The target is a DUF2442 domain-containing protein from unclassified Candidatus Hydrogenedentes.

Target sequence: MIRIVEAKAHDDYTVSLVFEDGVQGVVDLSHLKDKGLFHAWSDKTFFLSLQLGGDGALRWGEDIEICPDALYLRVTGKTPEDLFSIPIPETTHA

Starting nanobody, numbered sequentially along the chain: QVQLQESGGGLVQAGGSLRLSCAASGSDVSNDMMGWYRQAPGKQREFVAISYRKRTKYAGSVKGRFTISRDNAKNTVYLQMNSLEPEDTAVYYCNVDQGWLRYWGQGTQVTVSA

Co-folded model of the target and the binder:
């Protein structure tokens, strides 16, 4: 439900993030790189090819999509319960 | 590895109702965030509703008209859509978040005619 509006992957398996509410942070994803679908990140070029979907989620290829809510919780230290108290921003016509 | 299958989409006139179902298989989803998103032609996929345990949250455009609910015994989430409007026309996708990954169903088409 929270959307990422900017994202960049780095050589050290971190990602820099900006969320639609203005929260920013860096998340270390290196602990995932040898697990299941994330094995594909052993190709560093593939990891760096991170795409931000129009729905505000992070994608690598067709099979890997990281939950933006999980990333938000990691950056903020909040709990899943806290997400239900945060207003969902409405998109305004620019 | 979890798989999701949506059903219940179709064609309905404005003011009508539909109930979407999303059955999860491959793992138990009772303690996971599950939700519904939708994508209209030429638009980006947008948030509709989310459920986590006993908590729910809705996009402003559907609040009061749509209800997300769960049947944990059937490993299934539902979207009851009432007072449908033509702007609700979209492919509706169910999702679940497990670990770090977000998984999607194939989508079900909902078409609301004037």
């Amino acid at each position: 439900m929270i959307r990422i509006v900017e994202a960049k992957a780095h050589d050290d398996y971190t990602v820099s993030l900006v969320f639609e509410d203005g929260v920013q942070g860096v998340v270390d994803l290196s602990h995932l790189k040898d697990k299941g679908l994330f094995h594909a990140w052993s190709d560093k070029t593939f990891f760096l090819s991170l795409q931000l979907g129009g729905d505000g989620a992070l994608r690598w290829g067709e099979d890997i999509e990281i939950c933006p809510d999980a990333l938000y919780l990691r950056v903020t230290g909040k709990t899943p319960e806290d997400l239900f108290s945060i207003p969902i921003p409405e998109t305004t016509h620019a | 590895q979890v798989q999701l299958q949506e059903s219940g989409g179709g064609l309905v006139q404005a003011g009508g109702s539909l109930r979407l179902s999303c059955a999860a298989s491959g793992s138990d989803v009772s303690n996971d965030m599950m939700g519904w998103y939708r994508q209209a032609p030429g638009k980006q996929r947008e948030f509709v509703a989310i459920s986590y345990r006993k908590r729910t949250k809705y996009a402003g455009s559907v609040k009061g008209r749509f209800t997300i609910s769960r049947d944990n015994a059937k490993n299934t989430v539902y979207l009851q859509m009432n007072s449908l409007e033509p702007e609700d026309t979209a492919v509706y996708y169910c999702n679940v978040d497990q670990g770090w990954l977000r998984y999607w169903g194939q989508g079900t088409q909902v078409t609301v005619s004037a």

All structures and binding changes here are computed predictions, and none has been measured in the lab.

The first mutant changes the binder's tryptophan 100 to leucine. In CDR3, Trp100 lies against target Val27, Leu29, His31, Leu32, Ile66, Ala70, Leu71 and Arg74, and forms a backbone hydrogen bond with Cys67. Probably, the substitution leaves the modelled binder holding the target about as tightly. Leu100 keeps only Ile66, Arg74 and the backbone bond, so the large ring's extra reach seems to add little. The starting design remains the running best.

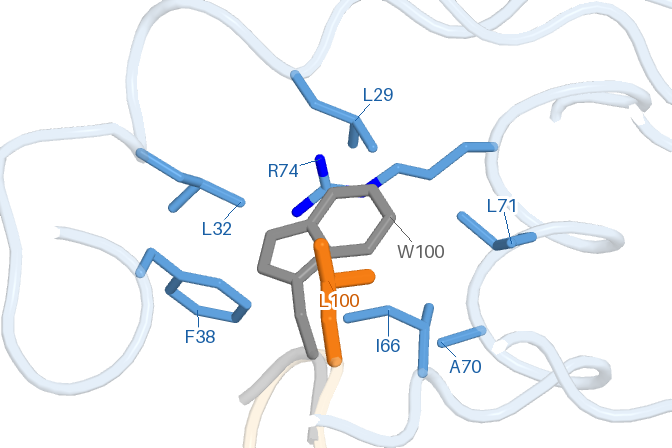
Tryptophan 100 to leucine near target Leu32, Ile66 and Arg74, with the old side chain gray, the new one orange and target residues blue. These views use one predicted model apiece and draw its polar contacts as dashes; only those that persist from model to model count as bonds in the text.

Next, tyrosine 52 to alanine, lysine 57 to serine and leucine 101 to valine come together. In CDR2, Tyr52 touches target Pro80, Glu81 and Phe84, while Lys57 touches Met1, Phe84 and Ile88 and hydrogen-bonds to the backbone of Leu83 and Ile86. Leu101, in CDR3, meets target Phe38. The set is predicted, relative to the running best, to be severely detrimental to binding. The binder can no longer be placed reliably. Shortening all these side chains presumably removes too much support, though we cannot blame any one substitution.

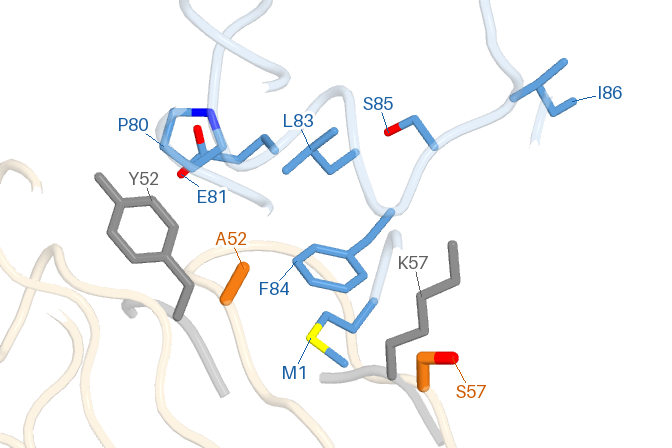
Lysine 57 to serine and tyrosine 52 to alanine, with target Met1, Pro80, Leu83 and Phe84.

Consider arginine 102 to alanine. This CDR3 arginine forms a salt bridge with target Asp69, touches Glu65 and Cys67, and makes a backbone hydrogen bond with Glu65. The alanine variant is predicted to leave the binder less able to bind the target. Ala102 retains everything but the salt bridge, while the binder's Trp100 trades target His31 and Ile66 for Phe38. The likely lesson is that this acidic part of the target favors a positive partner.

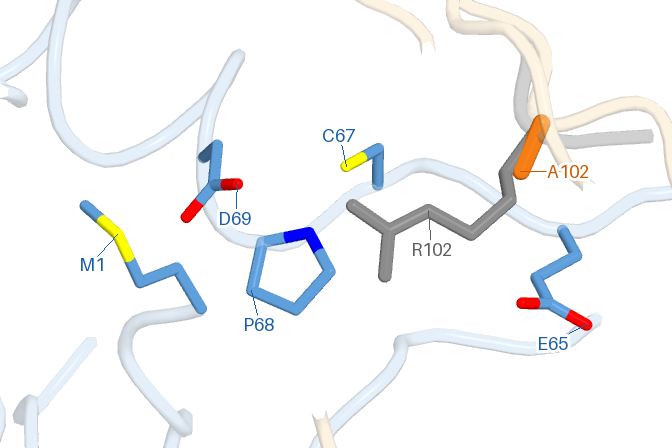
Arginine 102 to alanine, with target Glu65, Cys67 and Asp69.

The next mutant combines arginine 55 to leucine, aspartate 97 to valine and tryptophan 100 to leucine. The binder's Arg55, in CDR2, touches target Phe84. Asp97, in CDR3, touches target Cys67 and lies near the similarly charged Asp69, and Trp100 sits as before. Together, the substitutions probably tighten predicted binding, and this becomes the running best.

Leu55 meets target Glu81 and Phe84, Val97 keeps Cys67, and Leu100 touches Ile66, Ala70 and Arg74 with its backbone bond intact. The binder's Arg102 exchanges its salt bridge to target Asp69 for bridges to target Asp55 and Glu65. Relief of the repulsion at position 97 is a plausible reason for the gain, but that substitution is not isolated here.

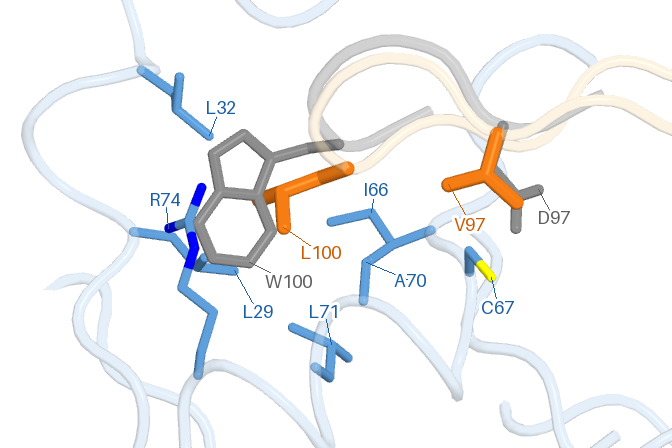
Tryptophan 100 to leucine and aspartate 97 to valine, with target Ile66, Cys67, Ala70 and Arg74.

Now take glycine 99 to alanine, at a CDR3 position that only grazes target Ala70. Relative to the running best, this is expected to be neutral for binding. Ala99 brushes target Phe38, and the binder's Leu100 loses Ile66 as Arg102 gains contact with Glu65. The loop apparently accommodates a methyl group without profiting from it, and the glycine stays.

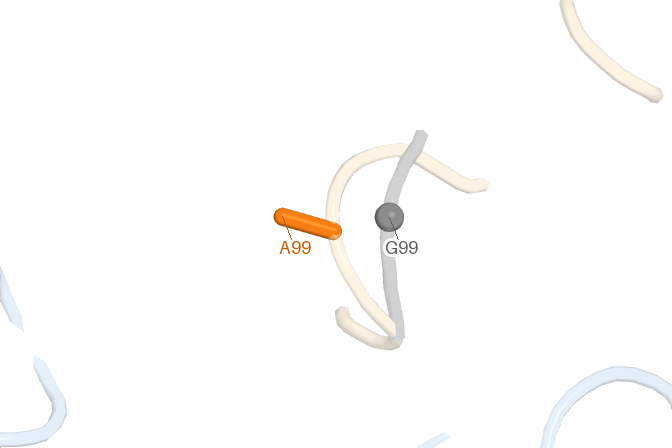
Glycine 99 to alanine, with no target residue close enough to be drawn.

Leucine 55 to asparagine replaces a binder side chain that rests against target Glu81 and Phe84. The asparagine variant is predicted to be about as able to bind the target. Asn55 keeps Phe84 and loses Glu81. Since a polar group serves as well as a hydrophobic one, this position probably contributes little. Leucine is retained.

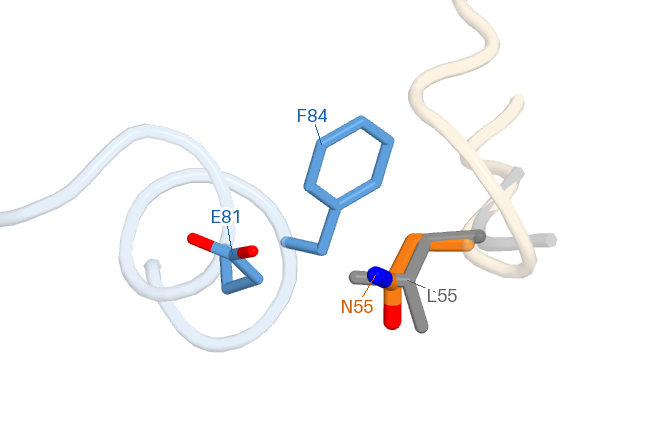
Leucine 55 to asparagine, with target Glu81 and Phe84.

We turn to isoleucine 50 to alanine. In the running best, this CDR2 residue contacts target Met1 and Phe84. Probably, the substitution leaves the modelled binder gripping the target more tightly, and it is carried forward. Ala50 keeps both partners, and the binder's Met33 gains target Pro80 and Phe84, although Arg102 loses its backbone bond to Glu65. A smaller side chain may let the target's helix settle closer. Notice that the useful effect of a substitution can appear at a neighbor.

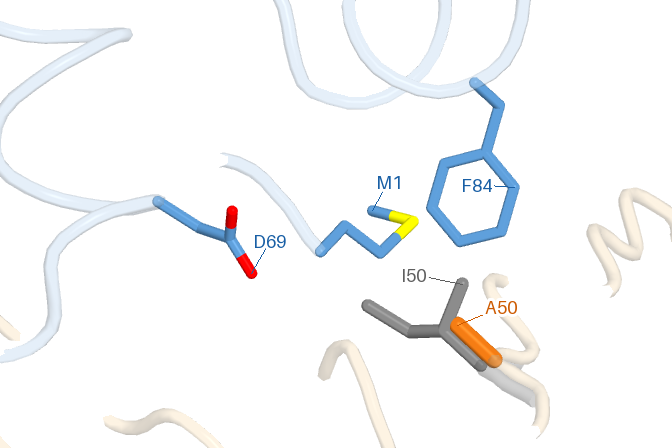
Isoleucine 50 to alanine, with target Met1, Asp69 and Phe84.

Methionine 33 to phenylalanine alters that neighbor, a CDR1 residue lying against target Pro80, Leu83 and Phe84. Relative to the running best, it is predicted to be detrimental to binding. Phe33 has the same partners, but the binder's Tyr52 loses target Glu81 and its Arg53 loses a salt bridge to that residue. CDR3 contacts shift too, with some gains. A rigid ring probably fits this spot less well than a flexible methionine.

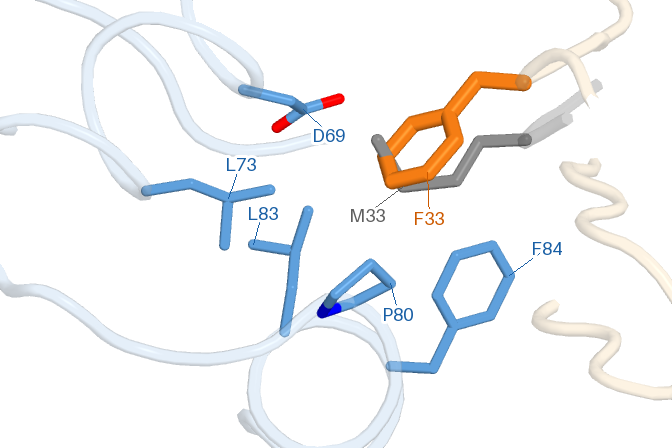
Methionine 33 to phenylalanine, with target Pro80, Leu83 and Phe84.

Leucine 55 to aspartate returns to the binder position beside target Glu81 and Phe84. The aspartate variant is thought, from the prediction, to bind about as well as the running best. It touches Phe84 but not Glu81. Even a negative charge near that glutamate is tolerated, which suggests a permissive position and casts doubt on leucine's share in the earlier gain. The running best is unchanged.

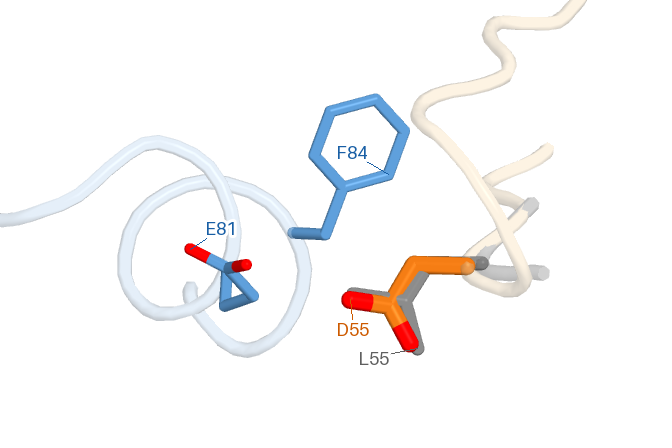
Leucine 55 to aspartate, with target Glu81 and Phe84.

Next comes leucine 101 to arginine, at the CDR3 position that touches target Phe38. Probably, this leaves the binder holding the target more tightly in the model, and it becomes the running best. Arg101 keeps Phe38 and also reaches Leu37. Arginine's long hydrocarbon stem can lie along nonpolar residues while its tip stays solvated. Its charge may also suit this acidic target, though no new salt bridge appears.

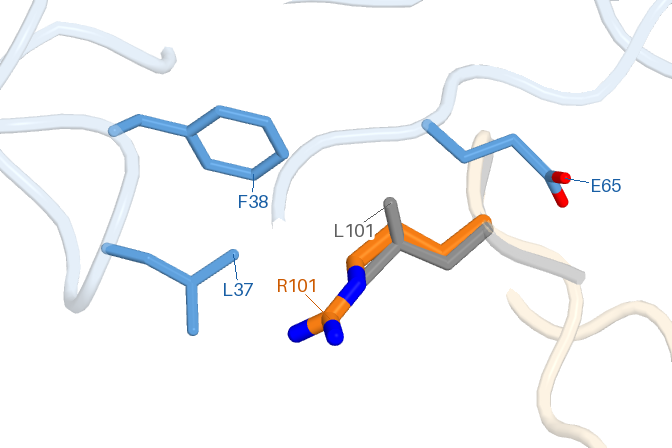
Leucine 101 to arginine, with target Leu37, Phe38 and Glu65.

The following mutant carries methionine 33 to phenylalanine, alanine 50 to isoleucine and lysine 54 to glutamate. Met33 touches target Pro80, Leu83 and Phe84, Ala50 touches Met1 and Phe84, and Lys54, in CDR2, has no lasting target contact. The combination is expected to be highly detrimental to binding. Phe33 adds target Leu73, Ile50 loses Met1, and Glu54 makes no stable contact. The binder's Lys57 also loses its hydrogen bond to Leu83, and Leu100 loses Ile66. Added bulk at both 33 and 50 may crowd the helix, consistent with the earlier single substitutions.

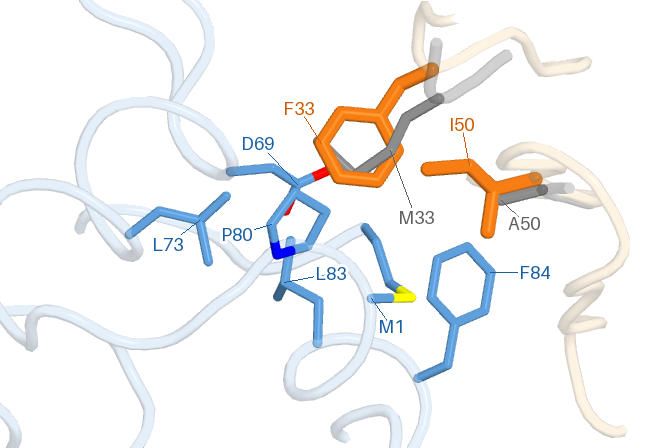
Methionine 33 to phenylalanine and alanine 50 to isoleucine, with target Met1, Leu73, Pro80 and Phe84.

Another mutant joins methionine 33 to phenylalanine, methionine 34 to valine and arginine 101 to leucine. Met33 again starts against target Pro80, Leu83 and Phe84, its CDR1 neighbor Met34 has no stable target contact, and Arg101 meets Leu37 and Phe38. This variant is predicted to be much less able to bind the target. Phe33 loses Leu83, Val34 remains out of contact, and Leu101 trades Leu37 for Ile64. The binder's Tyr52 and Arg53 let go of Glu81, and Lys57 loses its bond to Leu83. The choices at 33 and 101 have each fared worse before and may add up, while the role of Val34 is unknown.

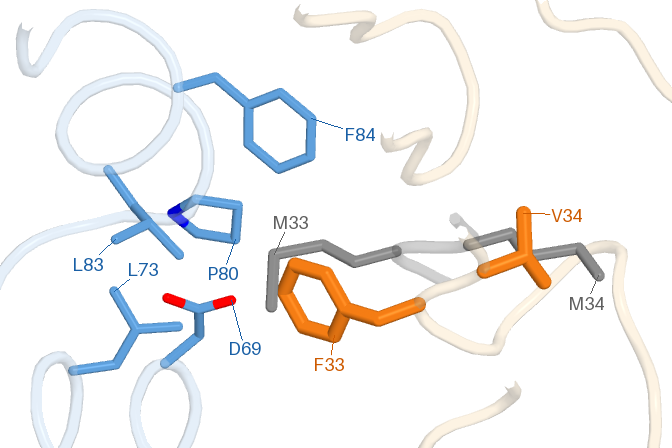
Methionine 33 to phenylalanine and methionine 34 to valine, with target Pro80, Leu83 and Phe84.

Asparagine 31 to isoleucine changes a CDR1 residue with no persistent target contact. Probably, it leaves the modelled binder attached far less tightly. Ile31 has no persistent contact either, yet the binder's Met33 loses target Pro80 and Leu83, and Tyr52 loses Glu81. Direct contacts at position 31 cannot explain this. The asparagine may help shape the loop that presents Met33.

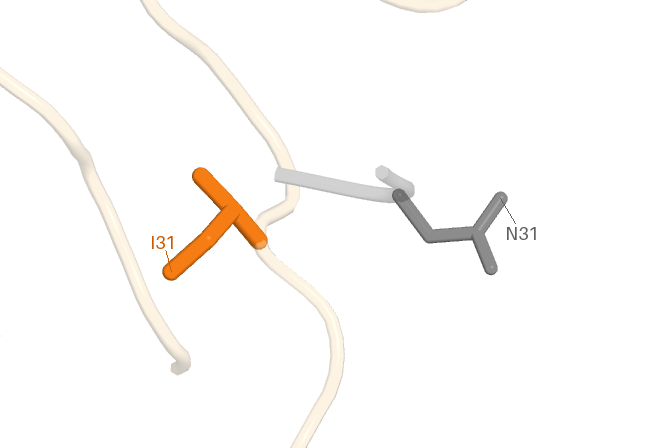
Asparagine 31 to isoleucine, with the old binder laid onto the new pose and no target residue close enough to be drawn.

Methionine 33 to phenylalanine is now tested alone with Arg101 in place, the methionine still touching target Pro80, Leu83 and Phe84. Relative to the running best, it is expected to be detrimental to binding. Phe33 keeps those partners and adds Asp69 and Leu73, while the binder's Leu100 gains Leu71. More contacts need not mean a better fit, and the ring may simply be too bulky here.

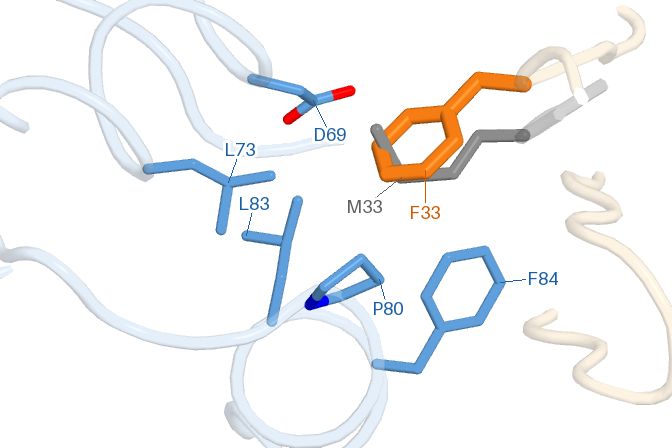
Methionine 33 to phenylalanine, with target Asp69, Leu73, Pro80, Leu83 and Phe84.

Lysine 54 to glutamate, by itself, reverses the charge of a binder residue with no lasting hold on the target. The variant is predicted to be about as able to bind. Glu54 likewise stays clear, so the earlier large loss in the mutant containing it more likely came from positions 33 and 50. The lysine stays.

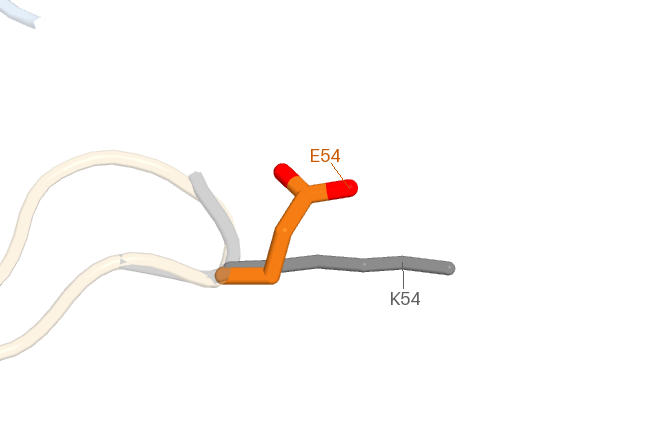
Lysine 54 to glutamate, with no target residue close enough to be drawn.

Arginine 102 to aspartate is also a charge reversal. The binder's Arg102 now forms salt bridges with target Asp55 and Glu65 and lies against Glu65 and Cys67. Probably, the substitution leaves predicted binding far weaker. No dependable arrangement of the complex emerges. Alanine merely removed the positive charge, whereas aspartate presumably adds repulsion from the acidic patch, which would explain the larger loss.

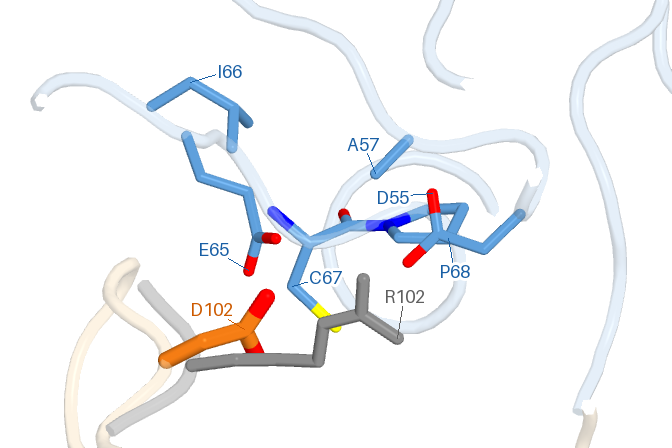
Arginine 102 to aspartate, with the variant laid onto the earlier design's pose near target Asp55, Glu65 and Cys67.

Serine 51 to threonine modifies a CDR2 residue that only skims target Phe84. Relative to the running best, it is expected to be neutral for binding. Thr51 makes the same marginal contact, so its extra methyl group seems to find nothing useful. The serine is kept.

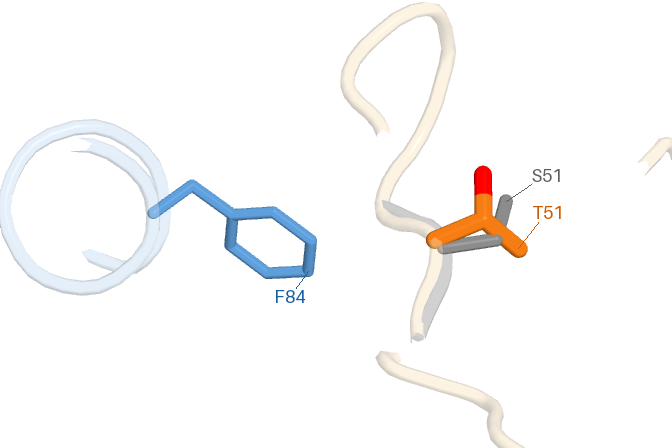
Serine 51 to threonine, with target Phe84.

Take leucine 55 to phenylalanine, leucine 100 to isoleucine and arginine 101 to tyrosine together. The binder's Leu55 touches target Glu81 and Phe84, Leu100 touches Ile66, Ala70 and Arg74, and Arg101 touches Leu37 and Phe38. This variant is predicted to be less able to bind the target. Phe55 keeps its partners. Ile100 retains Ile66 and the backbone bond to Cys67 but exchanges Ala70 and Arg74 for Leu32 and Phe38, and Tyr101 loses Leu37. Given the tolerance at 55, the CDR3 substitutions are the likelier cause, though we cannot separate them.

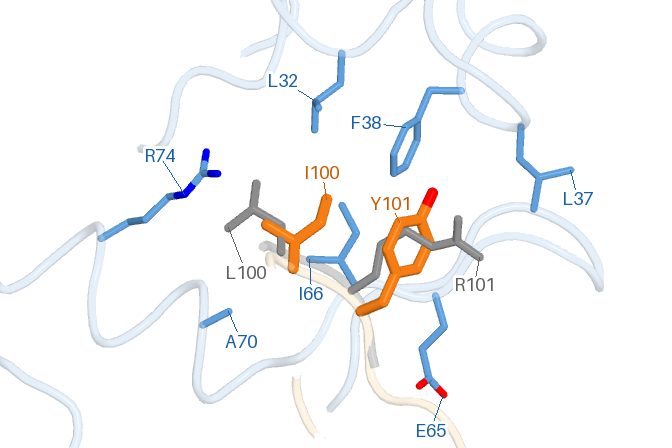
Leucine 100 to isoleucine and arginine 101 to tyrosine, with target Leu32, Leu37, Phe38, Ile66 and Arg74.

The best design overall therefore carries isoleucine 50 to alanine, arginine 55 to leucine, aspartate 97 to valine, tryptophan 100 to leucine and leucine 101 to arginine. It is predicted to bind far better than the start, with a confidently modelled interface.

Final sequence: QVQLQESGGGLVQAGGSLRLSCAASGSDVSNDMMGWYRQAPGKQREFVAASYRKLTKYAGSVKGRFTISRDNAKNTVYLQMNSLEPEDTAVYYCNVVQGLRRYWGQGTQVTVSA

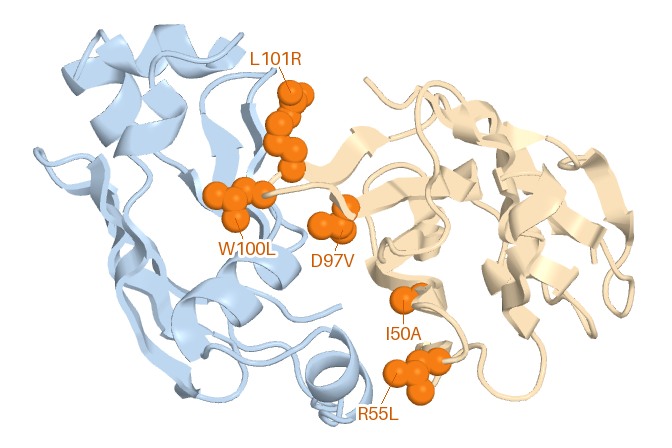
The whole final complex, with the target pale blue, the binder pale orange and the side chains that differ from the start as orange spheres.

The predictions favor a binder that engages two regions of this target. Around target Pro80, Glu81, Leu83 and Phe84, they favor a flexible methionine at binder position 33 and a small alanine at 50. These work alongside Tyr52, Arg53 with its salt bridge to Glu81, and Lys57 with its hydrogen bonds to the target backbone, although none of those three was tested alone.

Around target Glu65 and Cys67, the predictions favor arginine at binder position 102 facing the acidic residues, and arginine at 101 reaching target Leu37 and Phe38. Leucine suffices at 100, and uncharged valine at 97 belongs to a favorable combination. The binder's framework adds Tyr37 and Phe47 at target Met1, and Trp104 at Glu65.

Binder positions 51, 54, 55 and 99 tolerate the single substitutions tried. The predictions argue against phenylalanine at 33, added bulk at 50, isoleucine in place of Asn31, shortening 52, 57 and 101 together, and removing or, above all, reversing the positive charge at 102.